An acid-rich, largely helical surface poses an awkward chemical problem: its carboxylates are well hydrated, and a binder must make up for the water it displaces. The site here, on primosomal protein I from Enterobacterales, mixed such groups with an arginine and a few small nonpolar side chains. The binder was a nanobody. All structures and judgments of binding below were predicted by computer, and none was measured.

Target sequence: MARIRTIKPEFWTDEDMAEVSEPACLLAIGLLNYADDEGYFNANPKLIKAAVFPIREPSVPIPVLIRELSNCGYLSMFSTPDGKHFGVITNFLKHQVVNKPKESKIKGLPIVPYEYGTDTVQVPLGMDQGSGK

Starting nanobody: QVQLVESGGGSVQPGESLRLSCQASGRSVSDYSMAWYRQAPGKQRELVARILRSGRTFYGDSAWGRFTISRDNTRNTVYLQMTSLNVEDTAVYYCNGFPVRQDGPYELEDYWGRGTQVTVSS

Predicted complex (target, then binder):
């Protein structure tokens, strides 16, 4: 269920977001509305399409846009043993003010490496710091 | 299209260092988010390190503090400096290029090298 979210000015000056395409940037914003109050979401492309692009057809396949956002550190992707795919918006709670947040139903799930294509990268949970080293 | 060729793998003893190279041809490494992945027998492929066009780097849990990714645009090469190697670092290491899509035609697939073997044994 979609929620009203905010976009802080720092979103527009984030150098890592300059690495992604304009459609990926649009998806990044739309995922703020789609994600739960802790920033977790179901990464099924059909569900993402229905939530973020219900009318328009994105110019780039959603799995590719997700990989752009994961590769630059905006998303952390993972799977569960039953083969379902999920993601979390990195530092979501740092950037959103959520009134009476609902507990994520995804956060506590058992995690295996993400299988969203063999070339998709996971950032381990709790380790989302690119140090610039 | 781009071709990636890894080199620098080999057999070393625990505690030693090794430097991997990934030579790109066809396109500049500066057009891609470049990464090193590895895959040990019976395990899934995992991220070791990534370097963005901006130069910002990310490291997987297994590499943190011991490995350094770098890029030389003049040589069109990406490096992985590995130190303090242990037996758990034994794997095939793959170079990866993920296309950046700000202004150009979209490429739908990553580019992968064929891999270079690293073996750490006493």
């Amino acid at each position: 269920m979609a929620r009203i979210r905010t976009i802080k000015p720092e979103f527009w000056t984030d150098e890592d977001m300059a690495e992604v395409s304009e459609p990926a940037c649009l998806l990044a914003i739309g995922l703020l509305n789609y994600a739960d109050d802790e920033g977790y979401f179901n990464a099924n492309p059909k569900l993402i399409k229905a939530a973020v692009f219900p009318i328009r057809e994105p110019s780039v396949p959603i799995p590719v846009l997700i990989r752009e956002l994961s590769n630059c550190g905006y998303l952390s992707m993972f799977s569960t043993p039953d083969g379902k795919h999920f993601g979390v918006i990195t530092n979501f709670l740092k950037h959103q003010v959520v009134n009476k947040p609902k507990e994520s139903k995804i956060k506590g799930l058992p995690i295996v490496p993400y299988e969203y294509g063999t070339d998709t990268v996971q950032v381990p949970l709790g380790m989302d710091q690119g140090s610039g080293k | 299209q781009v071709q990636l060729v890894e080199s620098g793998g080999g057999s070393v003893q625990p505690g030693e260092s090794l430097r991997l190279s990934c030579q790109a041809s066809g396109r500049s490494v500066s057009d891609y988010s470049m990464a090193w992945y590895r895959q040990a027998p019976g395990k899934q492929r995992e991220l070791v390190a990534r370097i963005l066009r901006s130069g910002r780097t990310f490291y997987g849990d297994s590499a943190w503090g011991r490995f350094t990714i770098s890029r030389d645009n003049t040589r069109n090469t990406v490096y992985l400096q590995m130190t303090s190697l242990n037996v758990e670092d034994t794997a095939v290491y793959y170079c990866n290029g993920f296309p950046v899509r700000q202004d150009g035609p979209y490429e739908l697939e990553d580019y992968w090298g064929r891999g270079t073997q690293v073996t750490v044994s006493s």

Residues are numbered sequentially along each chain, not by an antibody scheme. Every mutation was in the nanobody, and each variant was compared with its parent, the best design up to that point.

## Variant 1: Glu107→Leu

Glu107, in CDR3, had no consistent partner on the target. With leucine there, the variant scored below the parent. The model could not place it reliably, and the parent's contacts did not explain why.

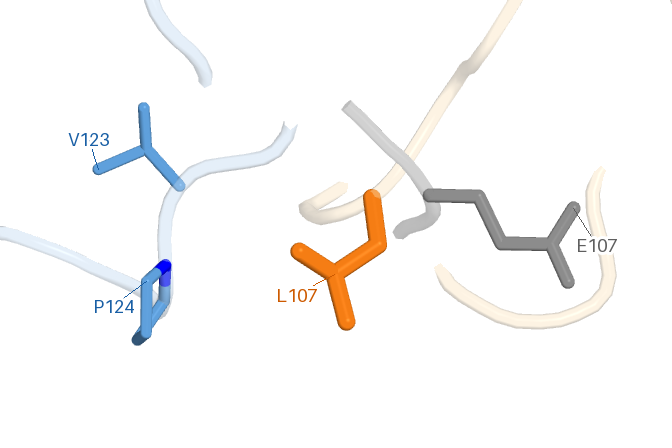
Glu107→Leu near target Val123 and Pro124, with the old side chain gray, the new one orange and target residues blue. These views use one predicted model apiece and draw its polar contacts as dashes; some don't hold up in repeat predictions, and the text doesn't count them.

## Variant 2: Asp110→Ser

Asp110, also in CDR3, formed a salt bridge with target Arg67. Computed binding went down on changing it to serine, and no dependable complex emerged. Serine can hydrogen-bond but carries no charge, so losing the ion pair was the likely cause.

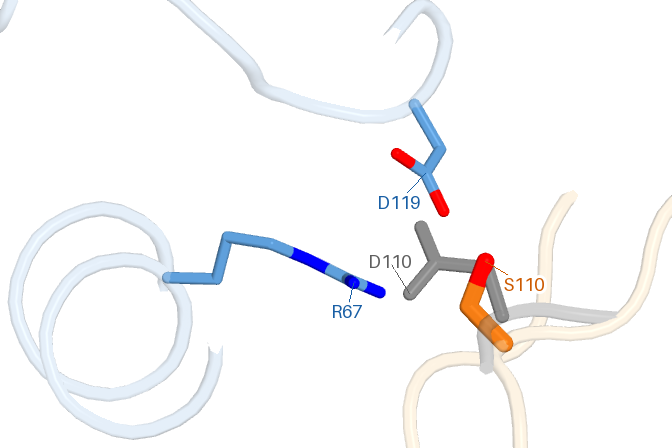
Asp110→Ser, laid onto the parent's pose, with target Arg67 and Asp119.

## Variant 3: Leu52→Val and Thr57→Ile

In CDR2, Leu52 rested against target Asp16 and Cys72, while Thr57 only grazed target Gly130. The variant underperformed in silico, and its position on the target was uncertain. The shorter valine may have fallen short of leucine's partners, but the mutations were not tested separately.

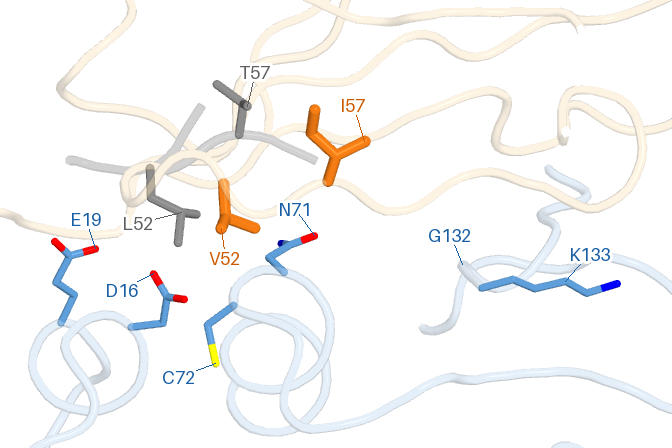
Leu52→Val and Thr57→Ile, with target residues including Asp16, Glu19 and Cys72.

## Variant 4: Arg53→Ser and Arg101→Ser

Arg53 in CDR2 lay against target Glu19 and hydrogen-bonded to it through the backbone; Arg101 in CDR3 leaned on target Glu68. Predicted affinity was lower with the serines, and no reliable pose was found. Removing long, positive side chains beside glutamates plausibly hurt, though either mutation could have been responsible.

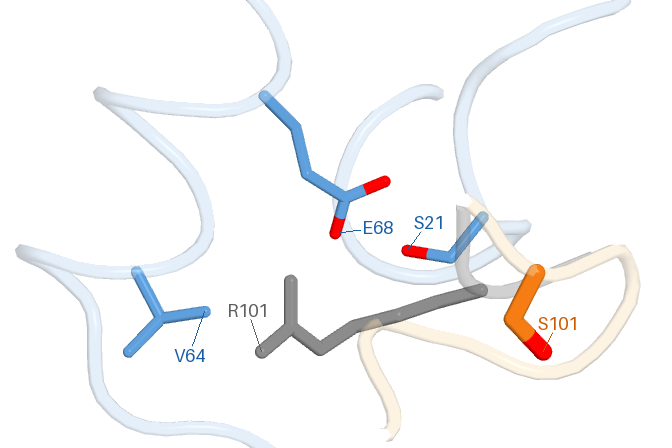
Arg101→Ser with target Ser21, Val64 and Glu68.

## Variant 5: Ser54→His and Arg101→Pro

Ser54 in CDR2 only brushed target Asp16 and Glu19, and Arg101 contacted target Glu68. This variant outperformed the parent in silico, and both mutations were carried forward.

His54 settled against target Glu15, Asp16 and Glu19, hydrogen-bonding to Asp16 and, through the backbone, to Glu19. Pro101 met target Ser21 and Glu68, while Leu52 left target Asp16 as the nanobody moved. An imidazole offers both surface and a hydrogen-bond donor, which probably suited this acidic patch, although proline may have contributed by stiffening CDR3.

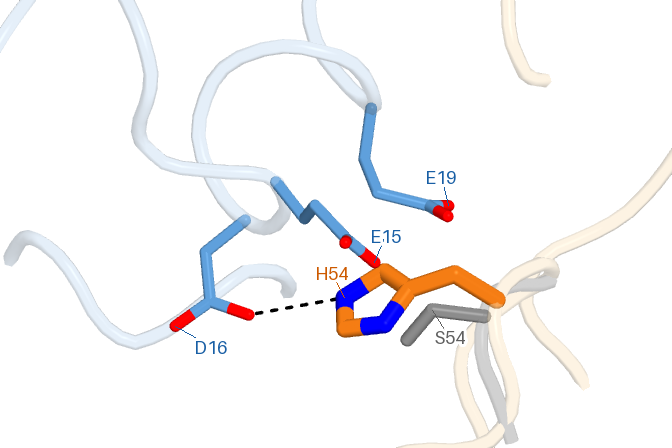
Ser54→His, with the old binder laid onto the new pose, beside target Glu15, Asp16 and Glu19.

## Variant 6: Tyr106→Phe and Asp110→Val

Tyr106 in CDR3 contacted target Ser21, Val60, Val64 and Glu68, hydrogen-bonding to the last, and Asp110 paired with target Arg67. Computed binding fell sharply, leaving no trustworthy pose. The mutations removed a hydroxyl and a carboxylate, so the loss of either polar link, or both, could explain the drop.

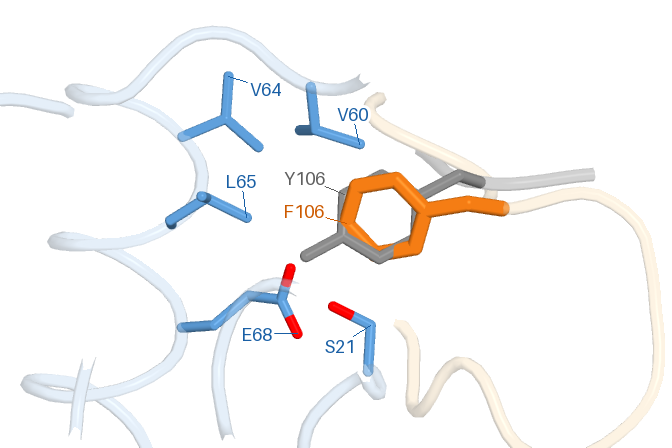
Tyr106→Phe with target Ser21, Val60, Val64 and Glu68.

## Variant 7: Phe98→Asn and Val100→His

In CDR3, Phe98 lay against target Arg67 and Glu68, and Val100 against target Glu19. By the model, the variant was less likely to bind.

In an altered pose, Asn98 only skimmed target Arg67 and Asn71. His100 hydrogen-bonded to the backbone of target Ala18, and Pro101 reached target Val20. These gains apparently did not replace the lost nonpolar packing.

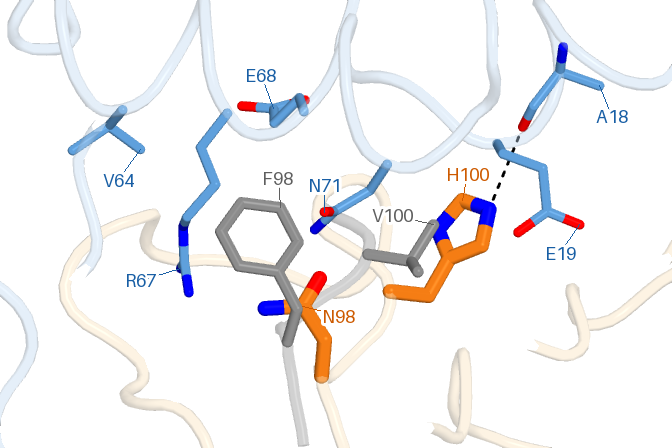
Phe98→Asn and Val100→His, with target residues including Ala18, Glu19, Arg67 and Glu68.

## Variant 8: Leu108→Val

Leu108 in CDR3 touched target Pro61. Shortening it left predicted affinity essentially unchanged, and the parent was kept. The nanobody shifted and Val108 made only glancing contact with target Val64, suggesting that the Pro61 contact had mattered little.

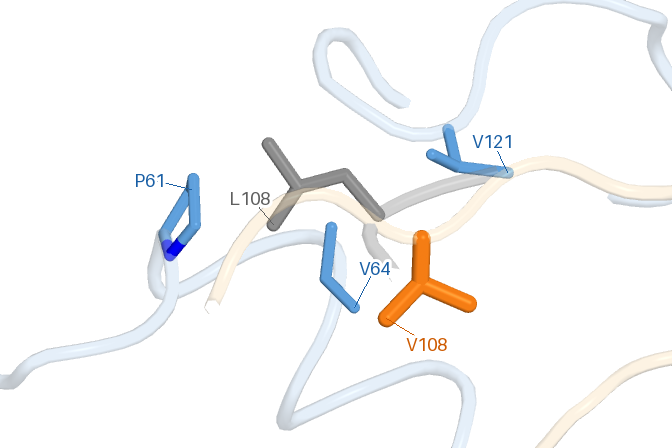
Leu108→Val with target Pro61, Val64 and Val121.

## Variant 9: Arg50→Tyr and Glu109→Tyr

Arg50 in CDR2 lay against target Asn71 and hydrogen-bonded to it; Glu109 in CDR3 had no regular partner. The double tyrosine variant scored far below the parent and could not be placed with confidence. A rigid ring may have been unable to reproduce arginine's hydrogen bond, though an effect at position 109 could not be excluded.

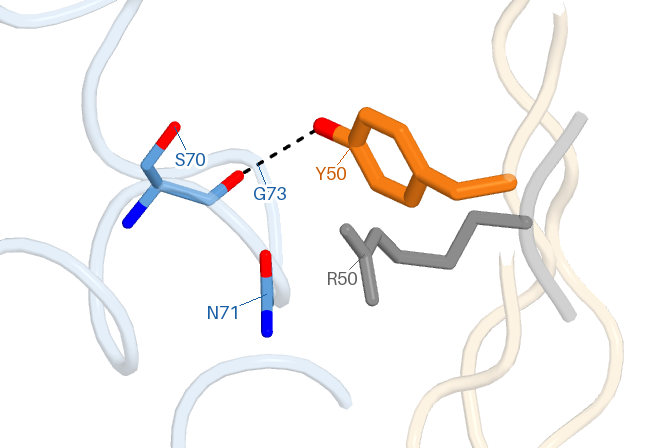
Arg50→Tyr with target Ser70, Asn71 and Gly73.

## Variant 10: Phe98→Trp and Tyr111→Ser

Phe98 contacted target Arg67 and Glu68, whereas Tyr111 in CDR3 made no lasting contact. Computed binding went up, and this variant became the parent.

With the pose adjusted, Trp98 kept phenylalanine's partners and added target Val64; Ser111 stayed free of the target. The larger indole probably covered more of the helix, including the aliphatic stems of its charged residues, although Ser111 could have helped indirectly.

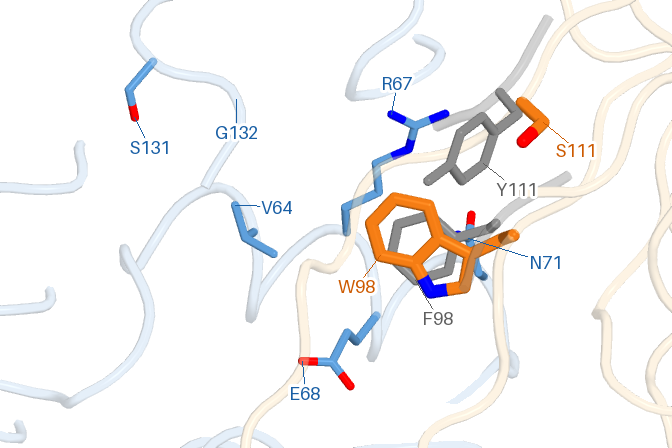
Phe98→Trp and Tyr111→Ser, with target residues including Val64, Arg67 and Glu68.

## Variant 11: Trp98→Tyr

Trp98 spanned target Val64, Arg67 and Glu68. Tyrosine in its place underperformed in silico. The nanobody moved, and Tyr98 retained only Glu68. This single mutation supported the inference that the indole's breadth mattered, beyond simply being aromatic.

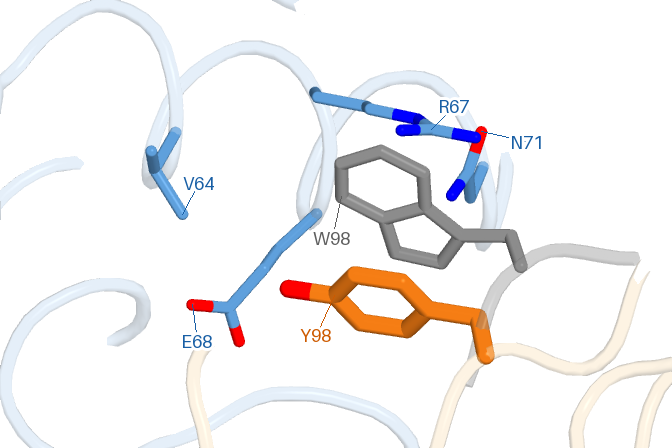
Trp98→Tyr with target Val64, Arg67, Glu68 and Asn71.

## Variant 12: Leu108→Ile and Asp110→Gly

Leu108 now rested on target Val64 and Glu68, and Asp110 still paired with target Arg67. Predicted affinity was much lower, with no credible pose. Since position 108 had tolerated valine, suspicion fell mainly on Gly110, which removed the salt bridge and may have loosened the loop.

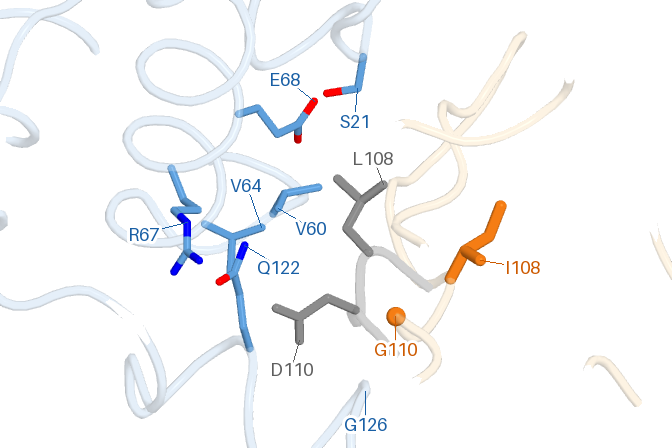
Leu108→Ile and Asp110→Gly, with target residues including Val64, Arg67 and Glu68.

## Variant 13: Pro101→Phe and Leu108→Phe

Pro101 contacted target Val20 and Ser21, and Leu108 target Val64 and Glu68. The variant scored level with the parent and was not adopted.

In the rearranged complex, Phe101 touched target Ser21, and Phe108 lay along target Val60, Pro61 and Val64. His54 gained a hydrogen bond to target Glu15, and Trp112 met target Thr118. The rings seemed to exchange one set of contacts for another of similar worth.

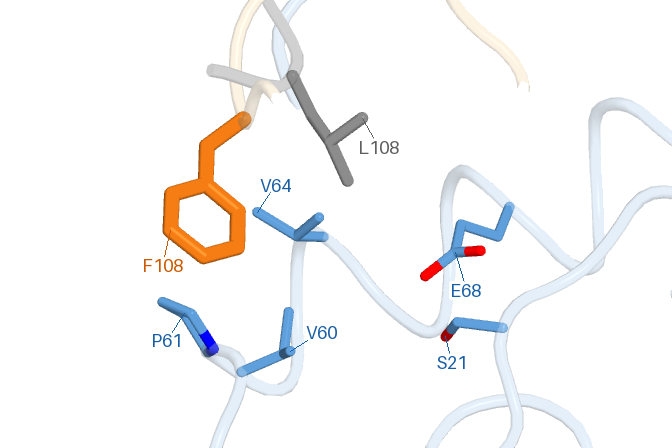
Leu108→Phe with target residues including Val60, Pro61 and Val64.

## Variant 14: His54→Ser and Tyr106→His

His54 lay against target Glu15, Asp16 and Glu19, hydrogen-bonding to the latter two, and Tyr106 touched target Ser21. The model rated this variant far less likely to bind.

Ser54 kept only a hydrogen bond to target Asp16, His106 had no persistent partner, and Leu52 lost target Glu19 as the pose changed. Both loops thus gave up packing, and either could have driven the decline.

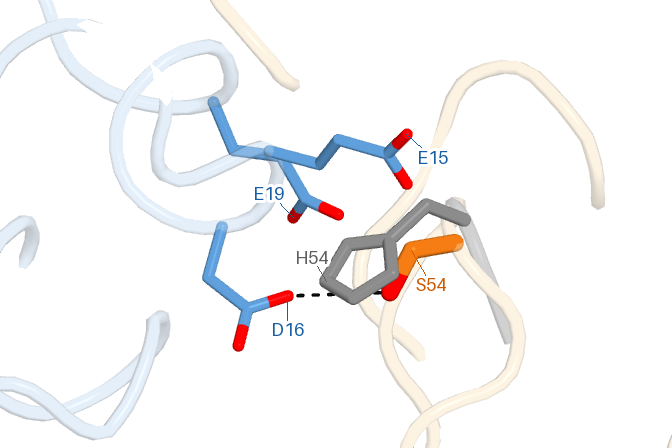
His54→Ser with target Glu15, Asp16 and Glu19.

## Variant 15: Leu108→Phe and Asp110→Tyr

Leu108 sat against target Val64 and Glu68, near the salt bridge from Asp110 to target Arg67. Computed binding dropped steeply, and the model found no convincing complex. Phe108 had been tolerated in variant 13, albeit alongside Phe101, so replacing the carboxylate with a bulky, neutral ring was the likelier cause.

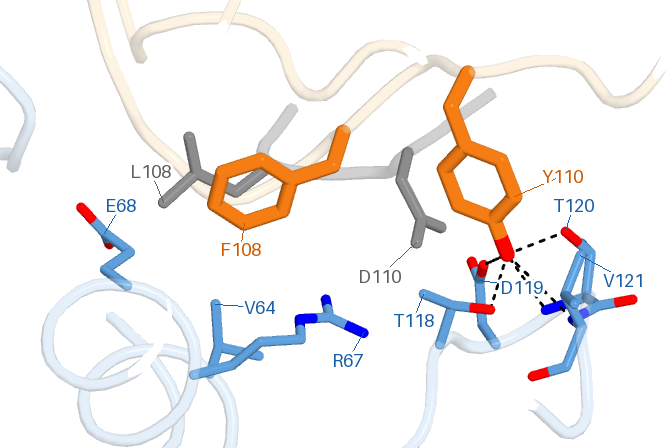
Leu108→Phe and Asp110→Tyr, with target residues including Val64, Arg67 and Glu68.

## Variant 16: Ser33→Arg and His54→Phe

Ser33 in CDR1 just reached target Glu19, while His54 engaged target Glu15, Asp16 and Glu19. The variant performed about as well as the parent in silico, and the parent stayed.

Arg33 formed a salt bridge with target Glu68. Phe54 contacted target Ala18 and Glu19, keeping the backbone hydrogen bond but losing the bond to Asp16. In the new pose, Arg53 and Arg56 hydrogen-bonded to the target backbone at Ala18 and Cys72 respectively, Trp112 met target Pro124, and Val100 left target Glu19. Gains and losses may have cancelled.

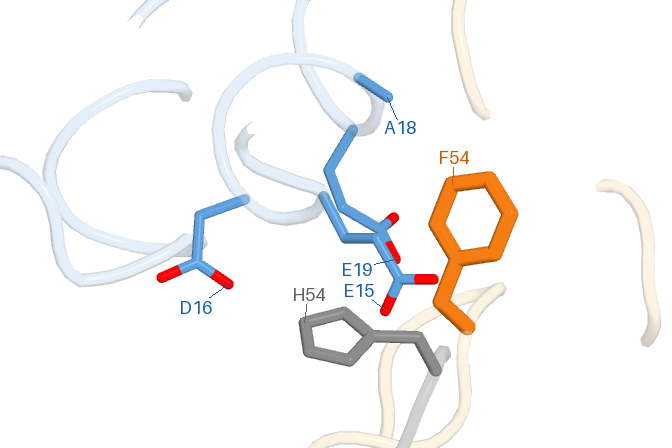
His54→Phe with target Glu15, Asp16, Ala18 and Glu19.

## Variant 17: Pro99→Ala

Pro99 in CDR3 had no stable contact with the target. The alanine variant scored above the parent and replaced it.

Ala99 likewise stayed clear of the target, but the interface reorganized. Arg53 gained a salt bridge with target Glu19, Val100 moved from that glutamate to target Glu68, Gln102 hydrogen-bonded to the backbone of target Ala18, and Pro101 left target Ser21. Removing proline's backbone constraint probably let CDR3 settle differently.

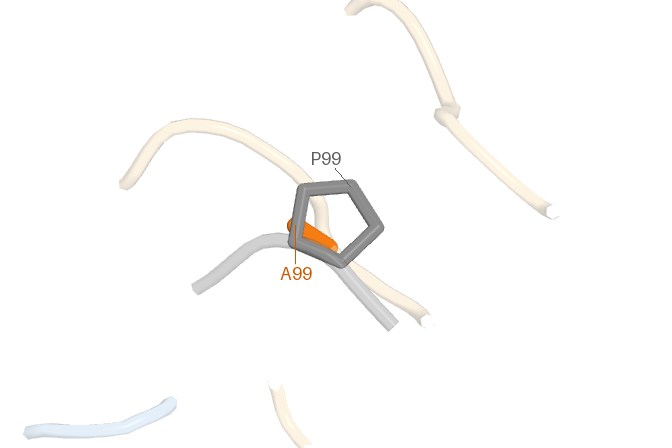
Pro99→Ala, with no target residue close enough to be drawn.

## The resulting design

Variant 17 was the best overall, carrying Ser54→His, Phe98→Trp, Pro99→Ala, Arg101→Pro and Tyr111→Ser. Its predicted affinity was far higher than the starting nanobody's, although the modelled interface was only moderately confident.

Final nanobody: QVQLVESGGGSVQPGESLRLSCQASGRSVSDYSMAWYRQAPGKQRELVARILRHGRTFYGDSAWGRFTISRDNTRNTVYLQMTSLNVEDTAVYYCNGWAVPQDGPYELEDSWGRGTQVTVSS

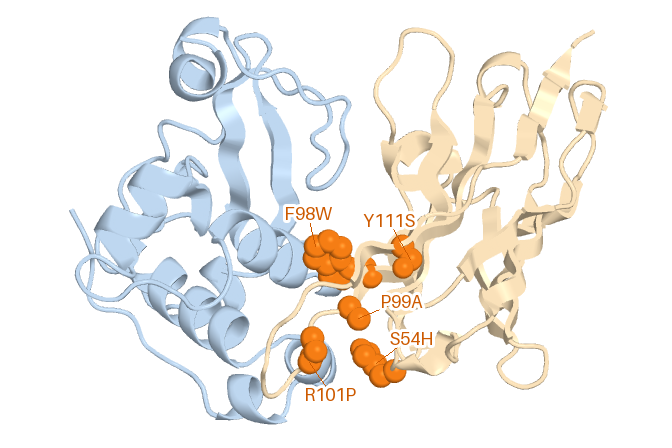
The final complex, with the target pale blue, the nanobody pale orange and side chains that differ from the start as orange spheres.

## What the target wanted

Against the target's Glu15, Asp16 and Glu19, the predictions favored hydrogen-bond donors and positive charge from CDR2: His54, with Arg53 and Arg56 forming salt bridges. Phe54 was tolerated, but was tried only alongside Arg33. Nearby, Arg50 hydrogen-bonded to target Asn71, and Leu52 and Phe58 covered target Cys72.

Around target Arg67, they favored a carboxylate at position 110, where every replacement came with lower computed binding, and a broad indole at 98 that also reached target Val64. Framework Tyr37 added a hydrogen bond to that arginine. Tyr106 lay over target Ser21, Pro23 and Val60, and alanine was preferred to proline at 99. Position 108 was more forgiving, accepting valine or phenylalanine in some variants.

The predictions argued against neutralizing Asp110, shrinking Trp98 or swapping Glu107 for leucine. Less certainly, because the mutations came in pairs, they also disfavored replacing Arg50 or Tyr106, shortening Leu52, or trimming Arg53 or His54 to serine.